# Mutating a minibinder against a phosphocarrier protein

The starting design was a helical minibinder of 80 residues, and it had no reliable predicted position on its target, a phosphocarrier protein from the Terrabacteria group. All structures and outcomes here came from computation, not experiment.

Target sequence: MEQCKYVITDELGIHARPAGQLVQLAGKFACELRLVNAQGEQCDLRQVFKVLSLGVRCGDQVTVVADGVDESAACAALQAFLRENL

Starting binder: SPSPEGFSEEDLEIYEVLLEKVKERGFTEEEAAKVIIEKIKGKLGEIIRGSWREIKDPEERDKHFDVLADAIAEEVRARQ

Modelled complex:
């Protein structure tokens, strides 16, 4: 199991376009992927409506949790995406 | 397909795109329509309309709506 943390800087938070892109990226990996919001609520990172429902805003810390065969590659790719787009 | 009451022309376009994609995932219109209408009319509907308008690249928009359709298909499956 691997995890990474990131503080959202996009003024709109995790809105529809980046949420869709996160889910598309998550789909490239085999491991279990979860997104955890600042309140400790979590969802399957492959469920776009649940990702949007977490209500992640600018300034919120999120945690990506990856558990499986490709967890290191998944965590690295998702962290890079967050840094470049959110 | 019958036009849901209160749908704009944009809502109808979104409905047809999502319906086509959910049918590709093995569901009938009868199985999928209520879930799709609920998403368009519900609290996430404006977010869906926003992404329809914001994503100008056809390939990127198609992939985005594939993600939406996957989530809808999962909800349709859960209601079976």

Each mutant was made from the running best, initially the starting design, and compared with it. Mutations always refer to the binder.

## H64A and I72W

The first mutant shrank His64 and enlarged Ile72, both in helix 4. With the binder unplaced, neither had known contacts. The predicted verdict was destabilizing for binding. The mutant also lacked a dependable pose, so neither mutation could be singled out.

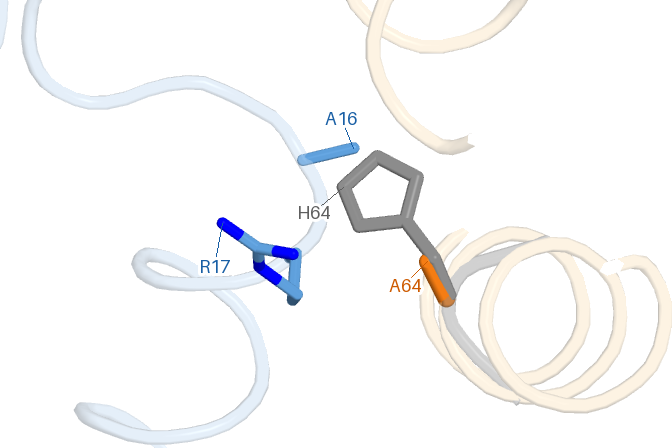
H64A near target Ala16 and Arg17, with the old binder overlaid on the new pose, the old side chain gray, the new one orange and target residues blue. Dashes in these pictures mark polar contacts in a single prediction; a bond that most other predictions lack is treated as absent in the text.

## I47T and L68T

Ile47 in helix 3 and Leu68 in helix 4, neither with an established partner, became smaller, more polar threonines. This was predicted to leave a weaker binder. Placement stayed uncertain, though losing hydrophobic surface may have mattered.

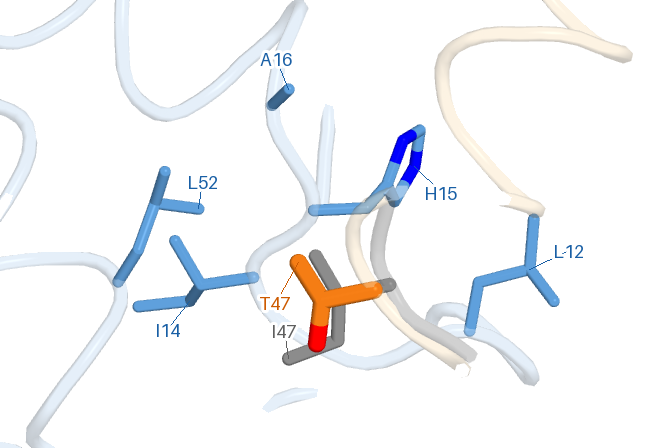
I47T near target Ile14, His15, Ala16 and Leu52, with the old binder overlaid on the new pose.

## K39Y in the starting design

Lys39 in helix 2, which had no assignable contacts, traded its charge for an aromatic ring. Compared with the running best, K39Y was predicted to reduce affinity. No trustworthy interface emerged to explain why.

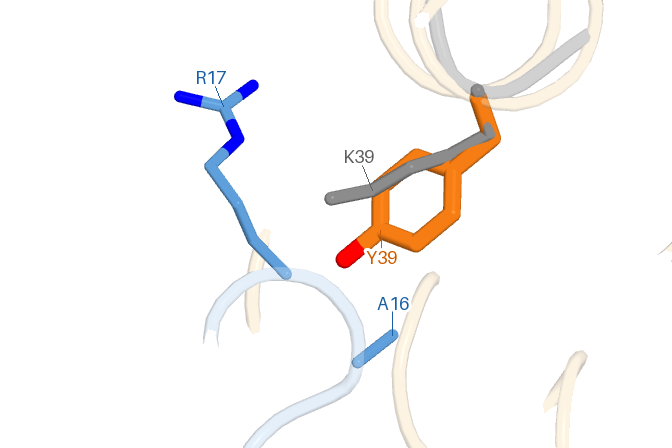
K39Y near target Ala16 and Arg17, with the old binder superimposed on the new pose.

## K63D and E74D

Aspartate replaced Lys63 and Glu74 in helix 4, reversing one charge and shortening the other side chain. Neither had a known partner. The pair seemed to disfavor the modelled complex. The binder remained unplaced, although aspartate's poor helix propensity could have contributed.

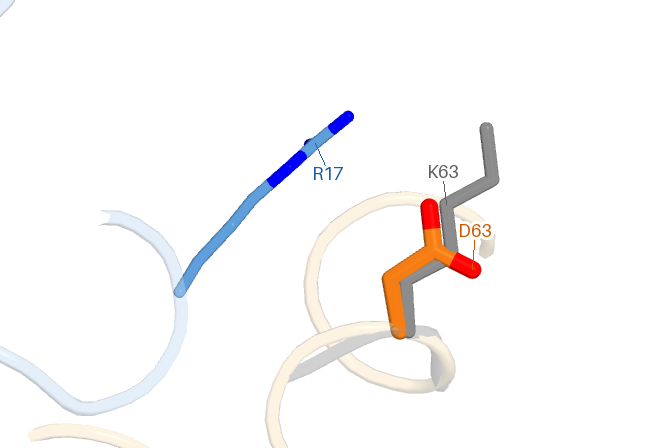
K63D near target Arg17, with the old binder overlaid on the new pose.

## L44M and E74M

Flexible methionines replaced Leu44 in helix 3 and Glu74 in helix 4, both without defined contacts. The change was computed to destabilize binding. Again there was no settled pose to interpret.

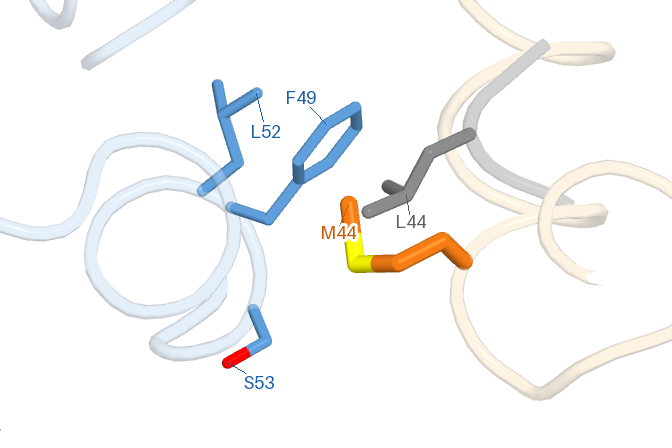
L44M near target Phe49, Leu52 and Ser53.

## E46N

Glu46 in helix 3, also without a known partner, became a shorter, neutral asparagine. Swapping it in was expected to weaken binding. The pose was still too uncertain to suggest a cause.

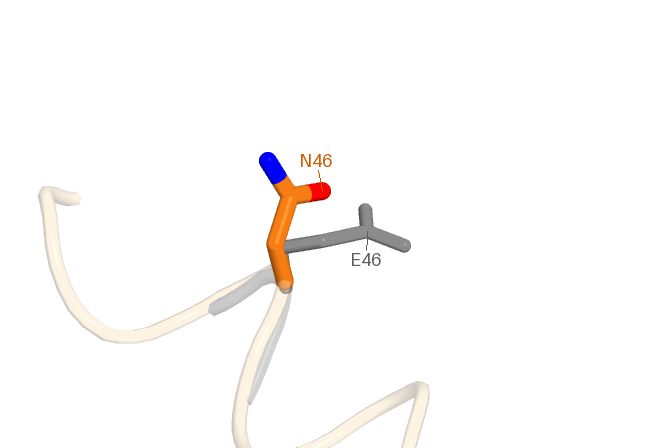
E46N, with the old binder overlaid on the new pose and no target residue close enough to draw.

## G50A

Gly50 in helix 3 had no assigned contacts and gained a methyl group. G50A was predicted to roughly preserve affinity. Alanine generally suits helices better than glycine, but the binder still found no clear position. The starting design remained the running best.

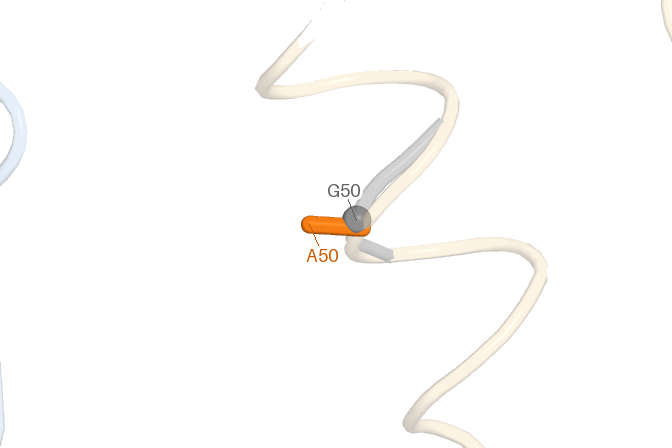
G50A, with the old binder superimposed on the new pose and no target residue within drawing range.

## E60D and E74R

In helix 4, Glu60 was shortened and the charge of Glu74 was reversed. Neither had identifiable contacts. Together, the mutations appeared to work against the predicted complex. Without a reliable pose, their effects could not be separated.

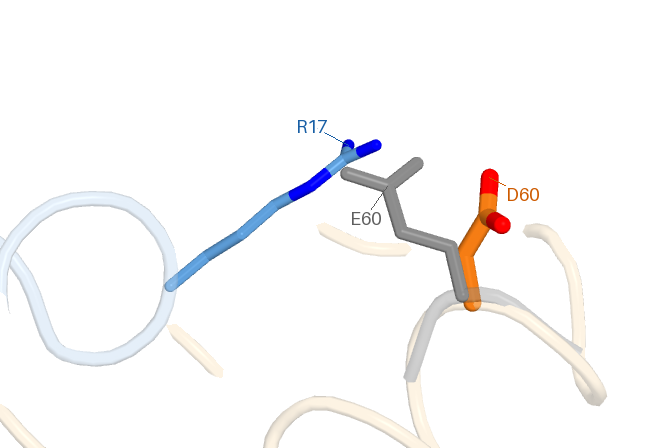
E60D near target Arg17, with the old binder overlaid on the new pose.

## V67L

Val67 in helix 4, with no known contacts, became the longer leucine. The predicted verdict was stabilizing for binding, and this mutant became the running best.

The binder now had a credible pose, with Leu67 resting against Gly20, Val23 and Val48 on the target's helices. Glycine leaves room on a helix surface, and leucine probably reached into that nonpolar space better than valine. Leucine is also more comfortable in a helix.

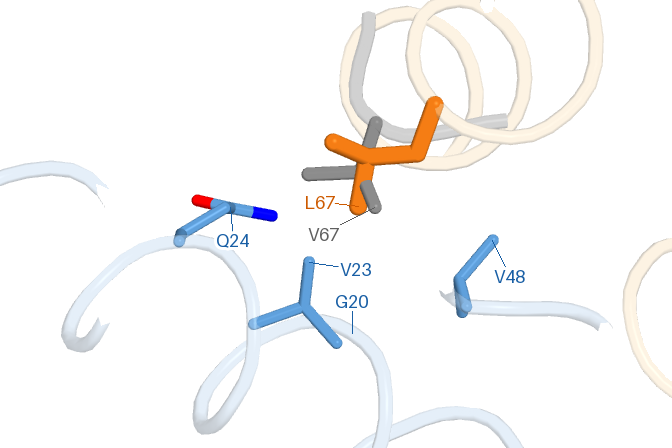
V67L beside target Gly20, Val23, Gln24 and Val48.

## E60Y

Glu60 in helix 4 lay against target Arg17 and formed a salt bridge with it. Swapping in tyrosine was predicted to make a much weaker binder. The pose became unreliable again, suggesting that a bulky neutral ring could not replace the charge pair. The mutation was dropped.

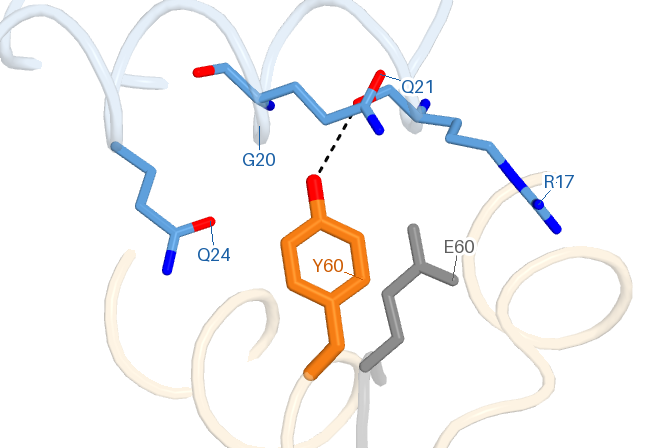
E60Y near target Arg17, Gly20, Gln21 and Gln24.

## S51F and A71D

Ser51 in helix 3 only grazed target Ala16 and Leu52, while Ala71 in helix 4 touched target Phe49. Their replacement by phenylalanine and aspartate, respectively, was predicted to enhance affinity, and both were carried forward.

Phe51 nestled against target Ala16, Val48 and Leu52. Asp71 contacted target Gln47 and Phe49 and hydrogen-bonded to the backbone of target Val48 and Phe49. The ring plausibly filled a hydrophobic hollow, while the carboxylate may have capped exposed amides at the start of a target helix.

Elsewhere, binder His64 gained a hydrogen bond to the backbone of target Arg17 and contact with Gly20, and binder Leu67 reached target Gln24. Neither mutation was tested alone, so the credit was shared.

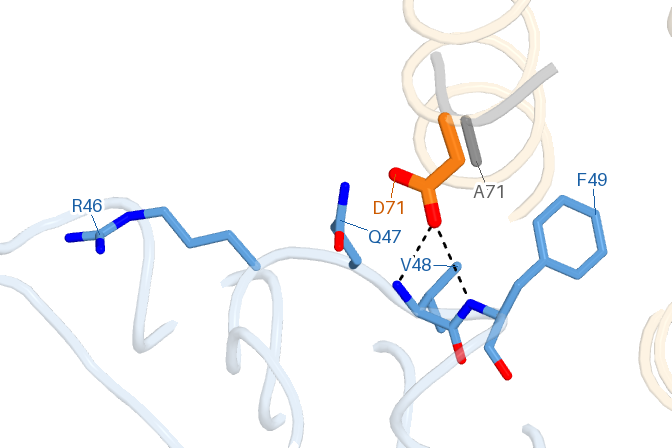
A71D beside target Arg46, Gln47, Val48 and Phe49.

## E60N

Glu60, still salt-bridged to target Arg17, was changed to asparagine. Relative to the running best, this seemed to strongly disfavor the modelled complex, and the binder lost its defined position. A small polar residue had fared poorly just as a large aromatic one had, pointing to the lost negative charge as the likely common cause. Glu60 stayed.

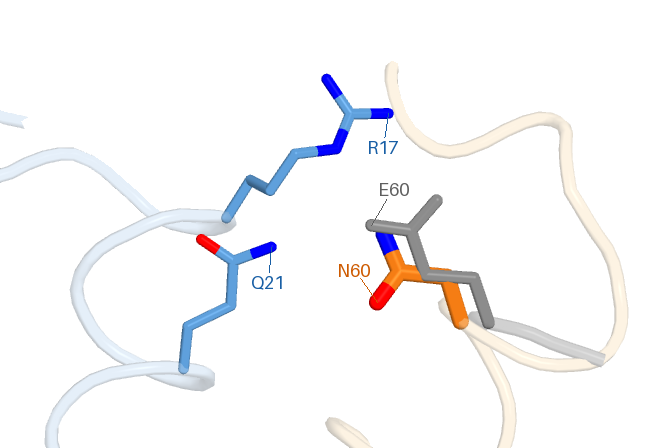
E60N near target Arg17 and Gln21, with the mutant overlaid on the earlier design's pose.

## L44F and I47Q

In helix 3, Leu44 touched target Phe49, and Ile47 touched both Phe49 and Leu52. Changing them to phenylalanine and glutamine, respectively, was computed to destabilize binding, so neither mutation was kept.

Phe44 still met target Phe49, but Gln47 of the binder retained only target Leu52. Binder Glu60 gained a hydrogen bond to target Gln21, while binder Glu74 lost one to target Gln47. A polar amide may have suited this oily patch poorly, consistent with the earlier mutant containing I47T, though the larger ring at position 44 could also have contributed.

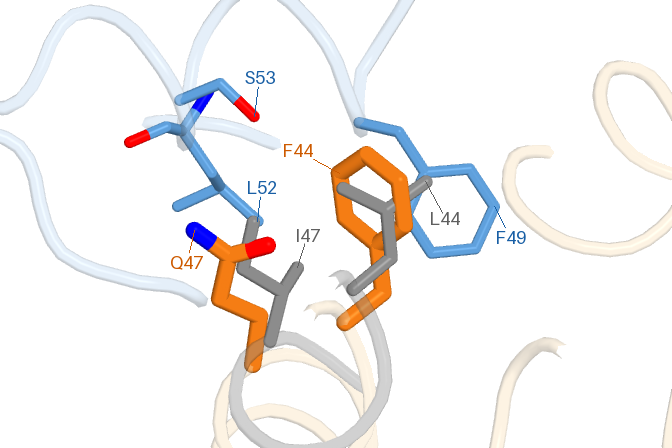
I47Q and L44F beside target Phe49, Leu52 and Ser53.

## K39Y in the running best

Lys39 in helix 2 made no persistent contact with the target. Swapping in tyrosine this time was predicted to give a far stronger binder, which became the running best.

Tyr39 lay against target Phe49, probably extending the hydrophobic enclosure around that ring. Binder His64 also exchanged its hydrogen bond to the backbone of target Arg17 for packing against that residue. The same mutation had been unfavorable in the starting design, so its benefit apparently depended on the intervening mutations holding the binder in place.

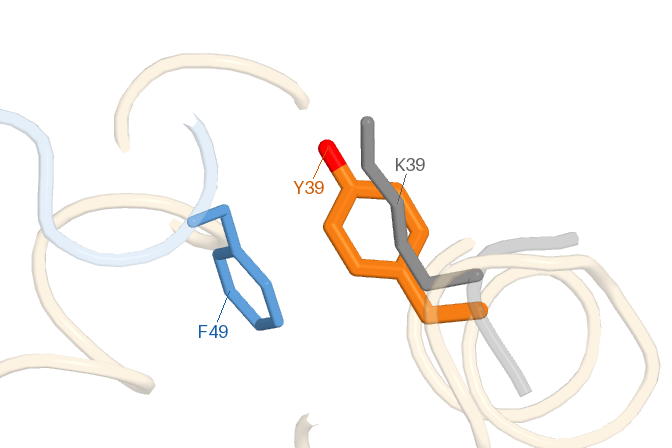
K39Y beside target Phe49.

## Y39F and E74R

Tyr39, which touched target Phe49, lost its hydroxyl. Glu74 in helix 4, by now without a lasting contact, became arginine. The pair was predicted to enhance affinity and was carried forward.

Phe39 kept the contact with target Phe49, suggesting that the hydroxyl was dispensable, and the long Arg74 side chain reached target Gln47. Either could explain the gain. E74R had appeared in an unfavorable mutant earlier, but alongside E60D in an unplaced binder.

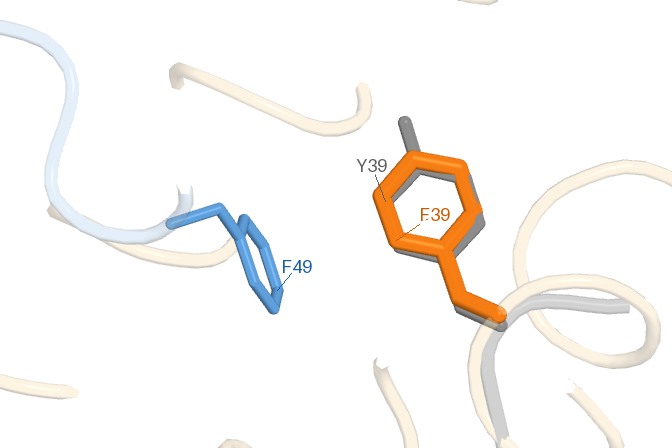
Y39F beside target Phe49.

## I55V and H64Q

Ile55, in the loop after helix 3, leaned on target Arg17. His64 in helix 4 touched target Gly20 and was again hydrogen-bonded to the backbone of Arg17. Introducing valine and glutamine, respectively, appeared to weigh heavily against the predicted complex, and both were rejected.

No dependable pose remained. Both mutations altered neighbors of target Arg17, so loosening that region was a plausible cause, but their separate roles were unresolved.

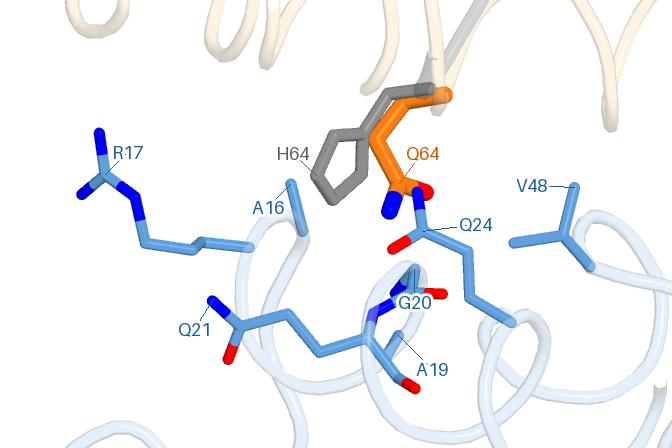
H64Q near target Ala16, Arg17, Gly20 and Gln21, with the mutant overlaid on the earlier design's pose.

## What this target wants from a binder

The best design overall carried K39F, S51F, V67L, A71D and E74R. It had a confidently modelled interface and was predicted to bind far better than the start.

Final binder: SPSPEGFSEEDLEIYEVLLEKVKERGFTEEEAAKVIIEFIKGKLGEIIRGFWREIKDPEERDKHFDLLADDIAREVRARQ

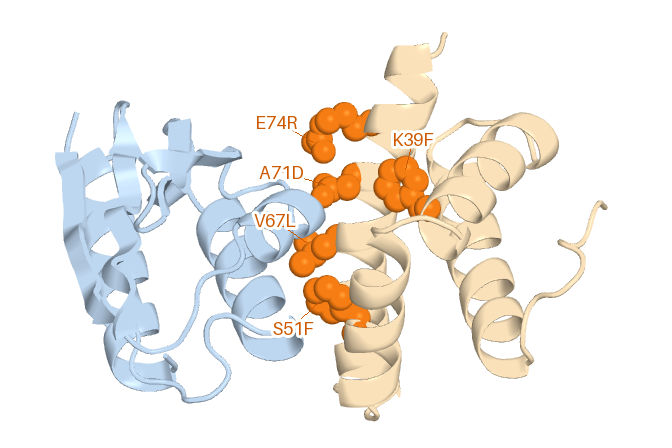
The final complex, with the target pale blue, the binder pale orange and side chains that differ from the start as orange spheres.

The predictions favored a hydrophobic enclosure for target Phe49, built from an aromatic ring at binder position 39 together with Leu44, Ile47, Ile48, Leu68 and Ile72. Nearby, they favored leucine at binder position 67, against target Gly20, Val23, Gln24 and Val48, and a design with Phe51 covering target Ala16, Val48 and Leu52.

Polar groups flanked this core. On one side, binder Asp71 hydrogen-bonded to the backbone of target Val48 and Phe49, and binder Arg74 lay against target Gln47. On the other, target Arg17 was held by the binder's Glu60 salt bridge, Ile55 packing and His64 hydrogen bond. Binder Glu54, never mutated, hydrogen-bonded to target His15 and the backbone of Ala16 and Arg17.

The predictions argued most clearly against removing the negative charge at binder position 60. Less directly, because those mutations came in pairs, they disfavored polar residues at binder positions 47 and 68 and the replacement of Ile55 or His64.